# Shaping a minibinder against a Bacteroidota natural product

The target is a natural product from Bacteroidota, and the sequence used here may represent one domain of it.

Target sequence: MRFQIKKITLNIEGKEVVAIPVSDEELNKVKIHLEKSYKDKECTCGDQWCSPDGFWWVCSLGRENNCIWFKTDWRCNP

The binding site combines an exposed strand near the target's N-terminus, the loop leading into it, and a neighbouring surface of strands and loops. An 89-residue minibinder pairs its first strand with the exposed strand and brings two helices against the surrounding surface.

Starting binder: GLISFRWQVEVPEEVIPAFKRLLEEFRKRGKGYGEKPVRFGKDEAILSLSPENEDGSIYRIEVKAPSWEVANKGLEVLQELVEELAKEQ

Structure prediction before any mutation:
């Protein structure tokens, strides 16, 4: 019954950033780092995290009324 | 200042009438542009939505907010409004 988010576009200070859902494969690759940096691997909507490969992830609403990670192409220092 | 956050969403067929009705309600109450302000303490967010195709199966949800956290609270309000309208159908 829920609408499904396909992507997020953020317009911050005139700069457009696109975020797409993080795949299960990518989540598995960073699983250990999430546990070290983010105690419960599951996120709260509104959270942000700098992934080990140096990209910002943002947490927002997923398909089943849950919060999931979306990956952006913005750089950050892990 | 307010930052613009946008979600591109796929709308299941059974929910399309609720989205259309919600857009009509926003347009009646907004200043003709389909915007709905909501408040969270001292913070305010401005919700809006627009169809991206003719059959209403894809929408853009926009929340203008001071932060990502407030924007997501605005998205949750919009989801609740859609669910209320969908239950009335």
């Amino acid at each position: 019954m829920r609408f499904q988010i396909k992507k997020i576009t953020l317009n911050i200070e005139g700069k457009e950033v696109v975020a797409i859902p993080v795949s299960d494969e990518e989540l598995n690759k960073v699983k250990i780092h999430l546990e070290k940096s983010y105690k419960d691997k599951e996120c709260t909507c509104g959270d942000q995290w700098c992934s080990p490969d140096g990209f910002w992830w943002v947490c927002s609403l997923g398909r089943e009324n849950n919060c999931i990670w979306f990956k952006t192409d913005w750089r950050c220092n892990p | 200042g307010l930052i613009s956050f946008r979600w591109q969403v796929e709308v299941p067929e059974e929910v399309i009438p609720a989205f259309k009705r919600l857009l009509e309600e926003f347009r009646k109450r907004g200043k003709g542009y389909g915007e709905k302000p909501v408040r969270f303490g001292k913070d305010e967010a401005i919700l809006s939505l627009s169809p991206e195709n003719e059959d209403g199966s894809i929408y853009r949800i926009e929340v203008k907010a001071p932060s990502w956290e407030v924007a997501n609270k605005g998205l949750e309000v919009l989801q609740e409004l859609v669910e209320e309208l969908a239950k009335e159908q």

All structures and outcomes reflect a prediction model's view of the interface, not laboratory results. Each variant is made from, and compared with, the best design so far, called the baseline. Target residues are always identified as such; all others belong to the binder.

## The paired strand and its flanking helices

The binder bearing Q8E/V15N is predicted to engage the target more tightly than the starting design does. In the first strand, Glu8 keeps the backbone hydrogen bonds to target Lys6 and Lys7 while placing a negative charge beside them. In the first helix, Val15 lies against target Met1, whereas Asn15 meets target Arg2 and hydrogen-bonds to its backbone. Either replacement could help, and both enter the baseline.

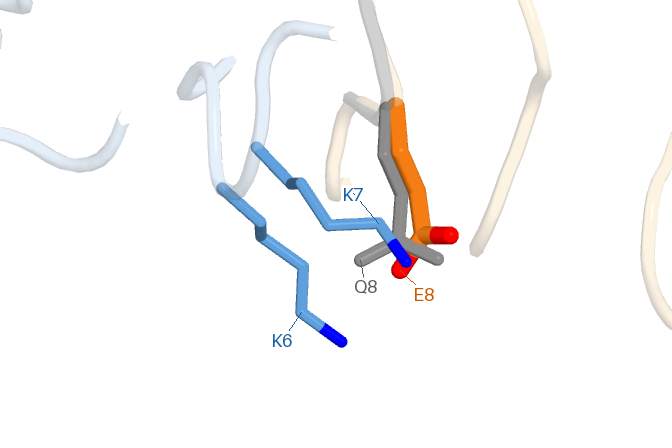
Q8E is shown with the old side chain in gray, the new one in orange, and target Lys6 and Lys7 in blue. Each close-up shows one of several predicted models, with close polar atoms joined by dashes; some don't hold up in repeat predictions, and the text doesn't count them.

E10D/L75E is expected to make the binder far less potent than the baseline. Glu10 pairs with the backbone of target Gln4 and rests against target Lys6, while Leu75 in the second helix covers target Leu61. The variant has no reliable bound arrangement. A charge facing that leucine is a plausible cause, although shortening residue 10 may also matter.

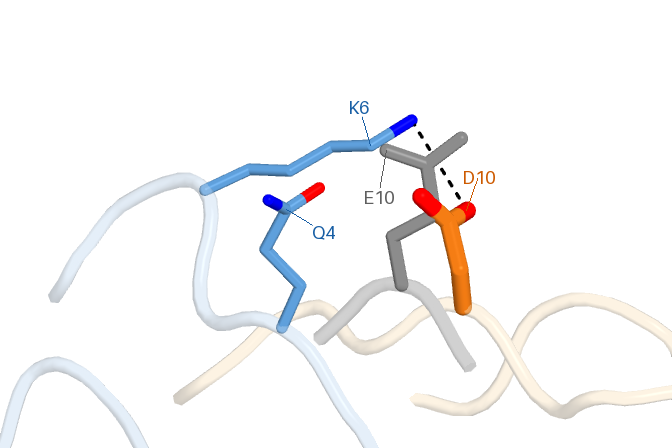
E10D is shown with target Gln4 and Lys6.

With S4H/Q79L, predicted binding deteriorates. His4 forms a backbone hydrogen bond with target Asn11, which Ser4 only grazes. In the second helix, Leu79 keeps target Phe3 as a partner but exchanges target Met1 for target Leu61. Val82 and Ala86 lose contact with target Arg2, suggesting that the helix end sits less well.

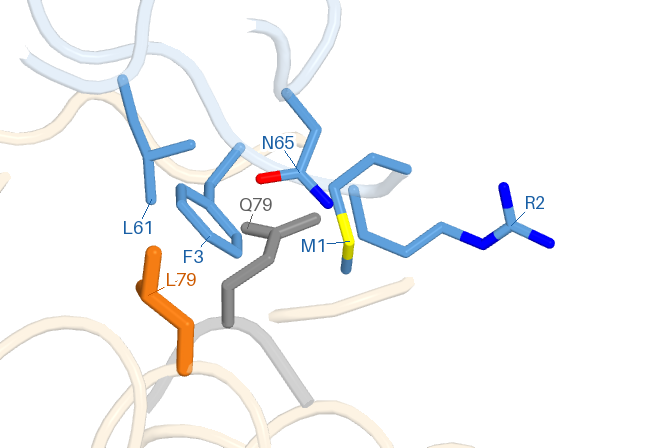
Q79L is shown among target Met1, Arg2, Phe3, Leu61 and Asn65.

The computed result for F5I/F19K is much poorer binding. In the baseline, Phe5 meets target Leu10 and Phe19 meets target Phe3; the variant cannot be placed on the target with any certainty. Exchanging an aromatic partner of target Phe3 for a charged lysine seems the harsher change, but this pair does not separate the two.

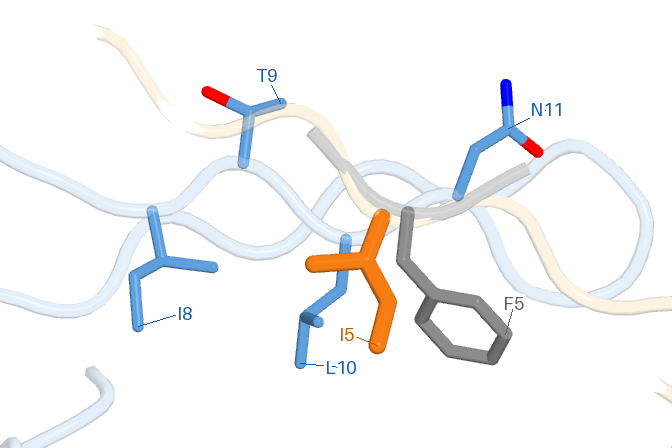
F5I is shown beside target Ile8, Thr9, Leu10 and Asn11.

The E8L/F19Y variant is modelled as holding the target less tightly than the baseline does. Both positions keep their contacts, though Ala86 loses target Arg2. Leu8 removes the negative charge beside the target lysines, and Tyr19 adds a polar hydroxyl near target Phe3. Either could account for the decline.

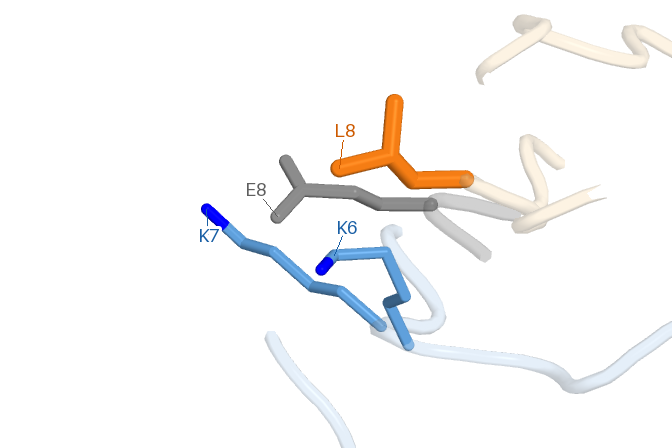
E8L is shown with target Lys6 and Lys7.

## Around the target's basic N-terminal segment

N15H/E76S is predicted to render the binder less potent. His15 still touches target Arg2 but lacks the hydrogen bond that asparagine makes to its backbone. Ser76 gives up only a marginal contact between Glu76 and target Cys45, so the missing hydrogen bond is the likelier explanation.

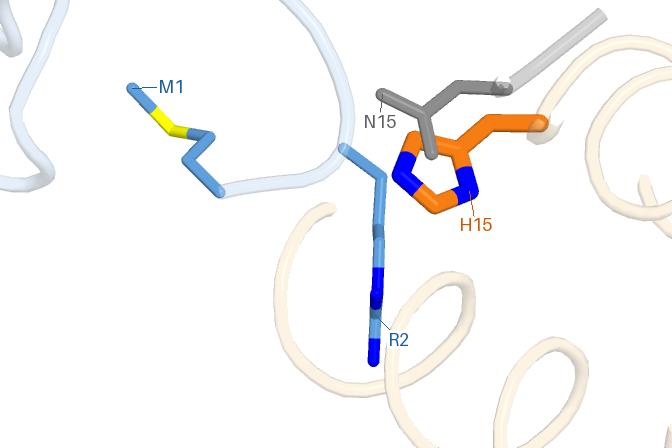
N15H is shown next to target Met1 and Arg2.

With E83G, modelled binding falls below the baseline. Glu83, late in the second helix, forms a salt bridge with target Arg2, which glycine scarcely reaches. Leu75 also loses target Leu61. The cost probably reflects the lost charge pair, perhaps compounded by glycine's tendency to loosen helices.

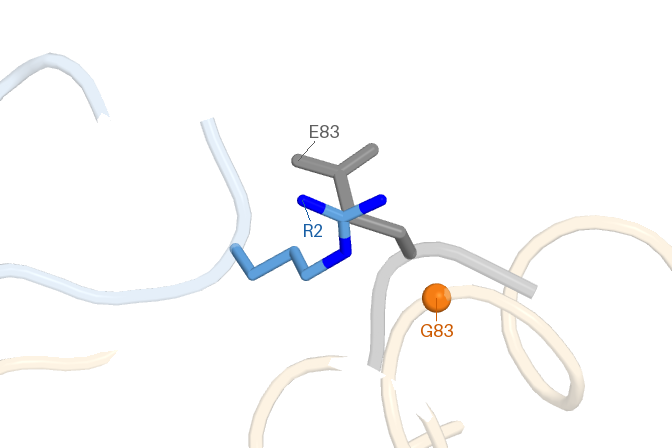
E83G is shown with target Arg2.

For E8Q, the prediction is poorer binding. Restoring the original glutamine preserves the backbone hydrogen bonds to target Lys6 and Lys7 but loses the close packing against the latter. Because the two side chains are similar in size, this single replacement suggests that the negative charge itself is useful.

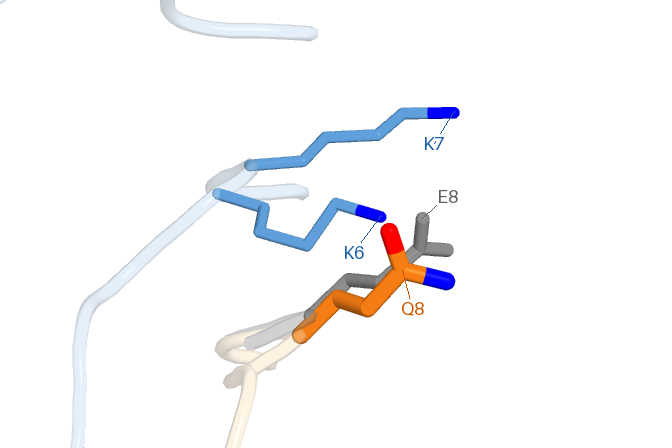
E8Q is shown beside target Lys6 and Lys7.

The binder bearing Q79D is predicted to engage the target far more tightly, and it becomes the baseline. Asp79 touches target Met1 and Phe3, just as glutamine does. Elsewhere, Ile3 gains target Ile12, while losses include the hydrogen bond from Asn72 to target Ser60. These contacts do not explain so large a gain. Attraction to the positive region around target Arg2 is one possibility, although Asp79 shows no salt bridge.

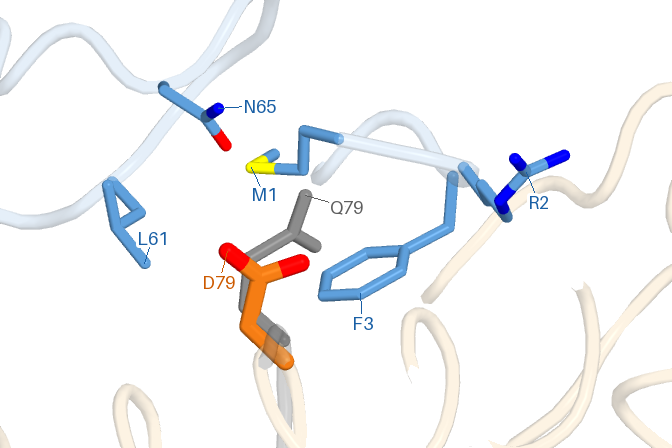
Q79D is shown among target Met1, Arg2, Phe3, Leu61 and Asn65.

E76D/A86L is expected to leave the binder far less potent than this new baseline. Asp76 remains at the fringe of the interface, and Leu86 meets target Arg2 as alanine does. However, Asn15 loses its hydrogen bond to that arginine's side chain, Leu78 leaves target Phe3, and Trp68 loses its bond to the backbone of target Asp47. The bulkier Leu86 may displace the target's N-terminal loop, or Asp76 may weaken the helix.

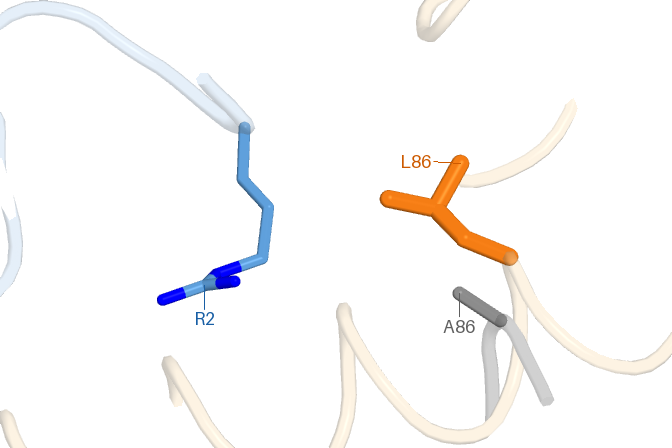
A86L is shown with target Arg2.

With I3V/L78S, computed binding deteriorates sharply. Ile3 rests against target Ile12, which the shorter valine only brushes, and Ser78 abandons leucine's contact with target Phe3. Asn15 also loses its hold on target Arg2. Removing nonpolar surface at both ends of the site probably underlies the decline, though each replacement's share is unknown.

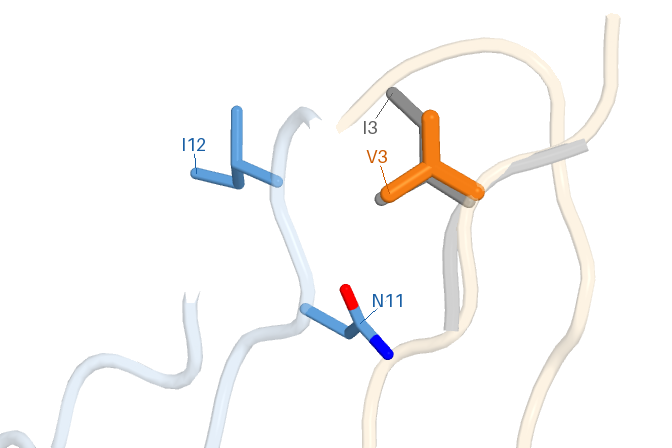
I3V is shown near target Asn11 and Ile12.

## The faces of the first strand and second helix

The predicted result for W7F is much poorer binding. Trp7 lies against target Ile5 and Ile8 and hydrogen-bonds to target Ser60. Phenylalanine keeps both nonpolar contacts but has no ring NH to donate that bond. The position appears to need tryptophan's size, its hydrogen bond, or both.

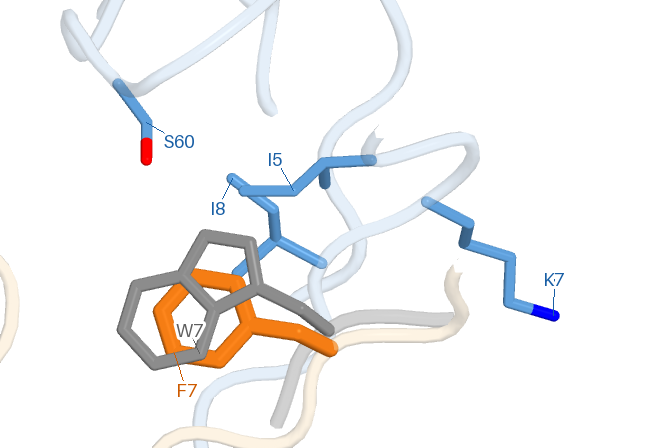
W7F is shown with target Ile5, Lys7, Ile8 and Ser60.

The S4Y/A86E variant is modelled as engaging the target far less tightly than the baseline does. Tyr4 keeps the backbone bond to target Asn11 and adds packing, while Glu86 turns a simple contact with target Arg2 into a salt bridge. Yet Asn15 loses its hydrogen bonds to that arginine, and Trp7 loses its bond to target Ser60. The new contacts may come at the expense of more valuable ones.

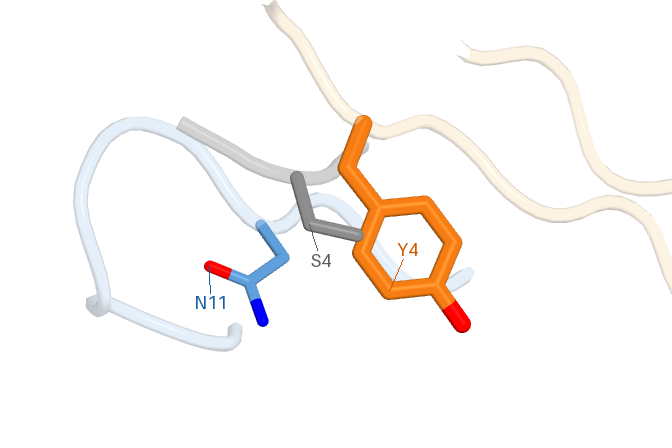
S4Y is shown beside target Asn11.

D79R is predicted to make the binder far less potent. Arg79 retains target Phe3 but loses target Met1, and Val82 shifts from target Phe3 to target Arg2. The charge reversal supports an electrostatic reading: near the target's basic N-terminus, aspartate fares much better than either neutral glutamine or positive arginine.

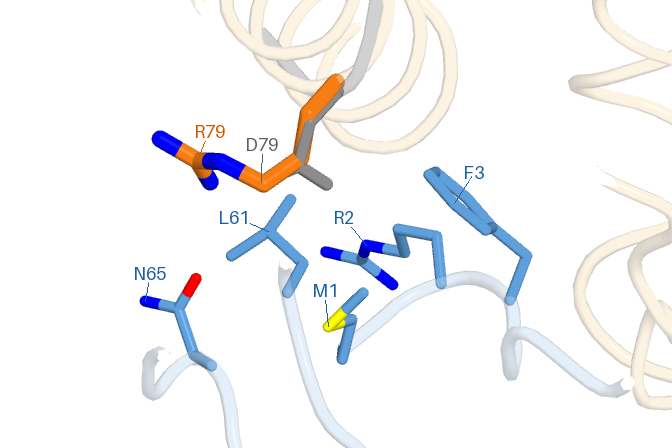
D79R is shown among target Met1, Arg2, Phe3, Leu61 and Asn65.

With F5I/E10I, expected binding weakens relative to the baseline. Ile5 still meets target Leu10, and Ile10 keeps the backbone pairing with target Gln4, but the salt bridge from Glu10 to target Lys6 disappears, which may explain the decline. Since Ile5 permits a defined complex here, F19K looks the more likely source of disruption in the earlier F5I/F19K variant.

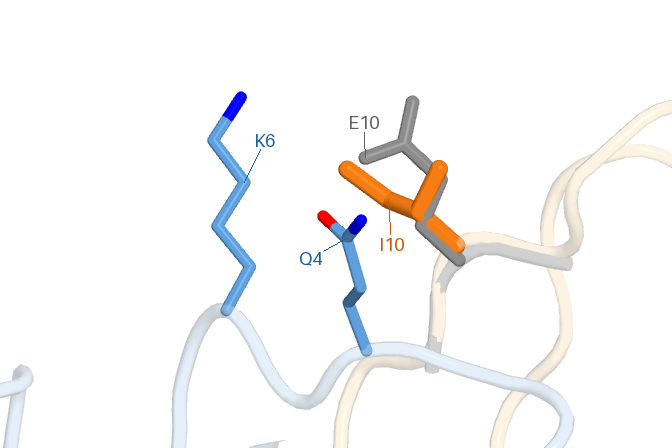
E10I is shown with target Gln4 and Lys6.

For L75Y, the computed outcome is far poorer binding. Leu75 fits against target Leu61, whereas the tyrosine variant yields no dependable complex. Together with E10D/L75E, this suggests a snug nonpolar space that accommodates large or polar side chains poorly.

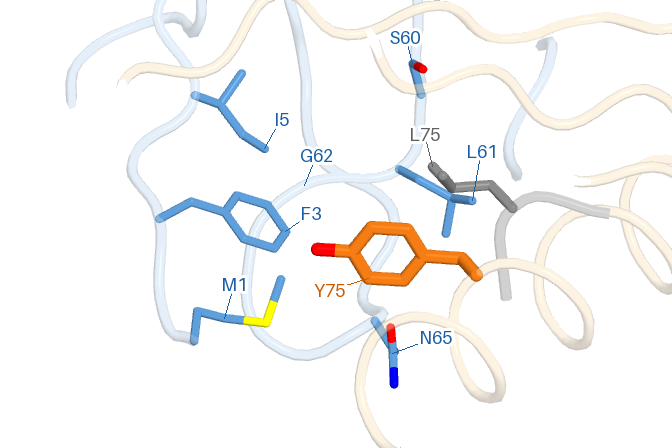
L75Y is shown with surrounding target residues, including Phe3, Ile5, Ser60 and Leu61.

The binder bearing W7R is predicted to hold the target far less tightly. No trustworthy bound arrangement emerges, so the new contacts cannot be read. Arginine can donate hydrogen bonds, but its flexible, charged side chain is presumably a poor substitute for a broad ring against target Ile5 and Ile8.

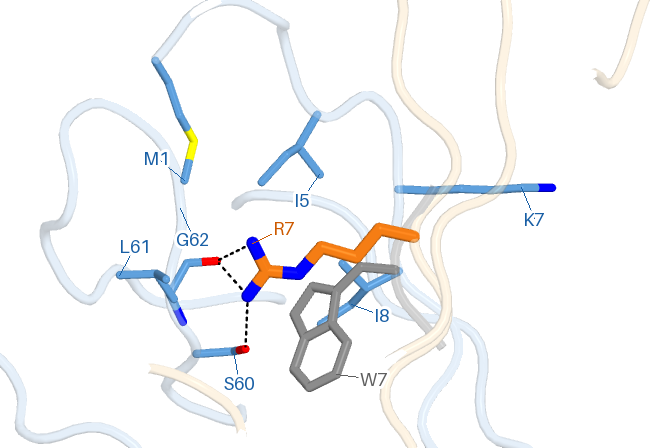
W7R is shown with nearby target residues, including Ile5, Ile8 and Ser60.

## The target's lysine pair and the helix rim

E8D/E76R is expected to render the binder more potent, and both replacements join the baseline. Asp8 preserves the backbone pairing and adds packing and a salt bridge with target Lys7. Arg76 settles against target Leu61, which Glu76 only skims. The shorter acid may position its charge better, and arginine's long chain may cover more of the leucine.

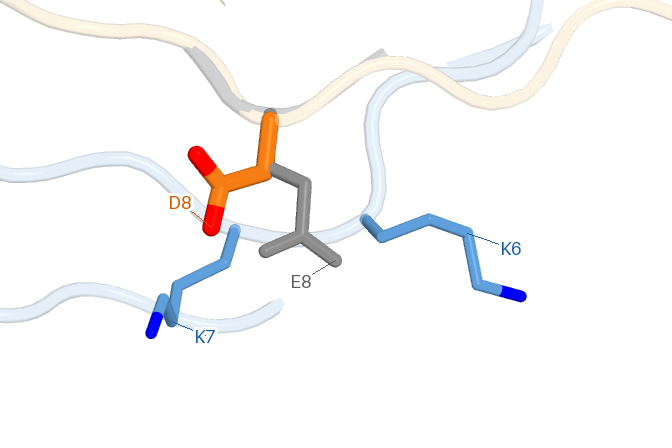
E8D is shown with target Lys6 and Lys7.

With D8E/K73E, predicted binding deteriorates. Glu8 touches target Lys6 and Lys7 but lacks aspartate's salt bridge to the latter. Residue 73 makes no lasting target contact as either lysine or glutamate. This points toward a preference for aspartate at position 8, although a longer-range effect of the charge reversal at 73 remains possible.

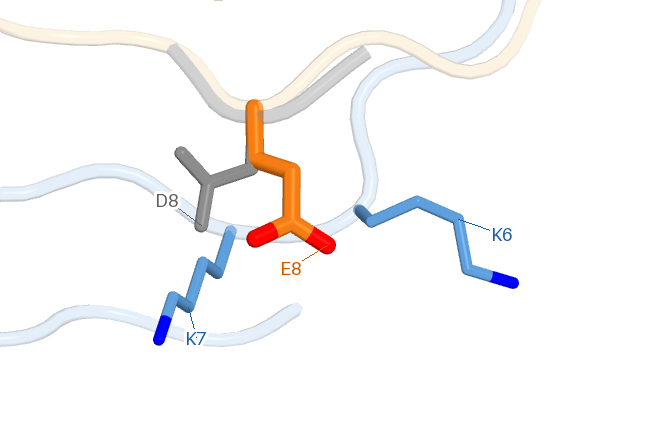
D8E is shown beside target Lys6 and Lys7.

## The whole interface

The best design overall carries Q8D/V15N/E76R/Q79D relative to the start. It is predicted to bind far better than the starting binder, and its interface is modelled with confidence.

Final binder: GLISFRWDVEVPEENIPAFKRLLEEFRKRGKGYGEKPVRFGKDEAILSLSPENEDGSIYRIEVKAPSWEVANKGLRVLDELVEELAKEQ

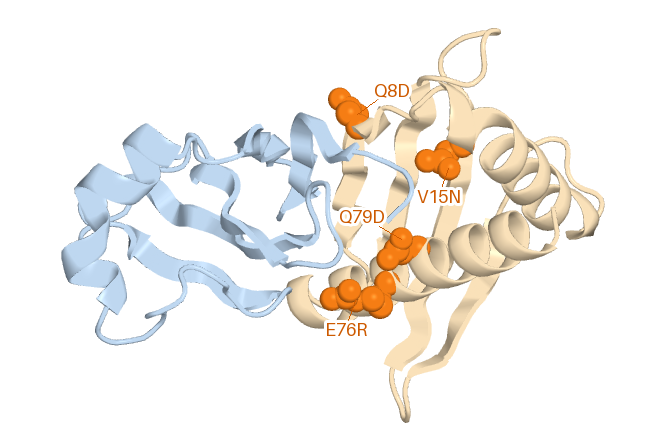
The final complex is shown with the target in pale blue, the binder in pale orange, and side chains that differ from the start as orange spheres.

The predictions favor a binder whose first strand pairs with the target from its Gln4 to its Asn11, using the backbones of positions 4, 6, 8 and 10. Complementary charges accompany this pairing: Arg6 meets target Glu16, Glu10 meets target Lys6, and an acid at position 8, apparently best as aspartate, meets target Lys7.

Beside the strand, they favor closely fitted nonpolar side chains, most clearly tryptophan at 7 and leucine at 75. Phe5 covers target Leu10, while Val9, Phe19, Leu78 and Val82 surround target Phe3. Trp68 spans a broad patch that includes target Val58, Cys59 and Ser60, although no variant tests it. Around target Arg2, the preferred residues are polar: a hydrogen-bonding asparagine at 15, aspartate at 79 and a salt-bridging glutamate at 83.

The predictions argue against charge in the nonpolar contacts, a smaller ring at 7, a bulky ring at 75 and a positive residue at 79. Paired replacements also caution against shrinking Leu78 or enlarging Ala86. An added contact is best judged by what happens to its neighbours, especially the hydrogen bonds of Trp7 and Asn15.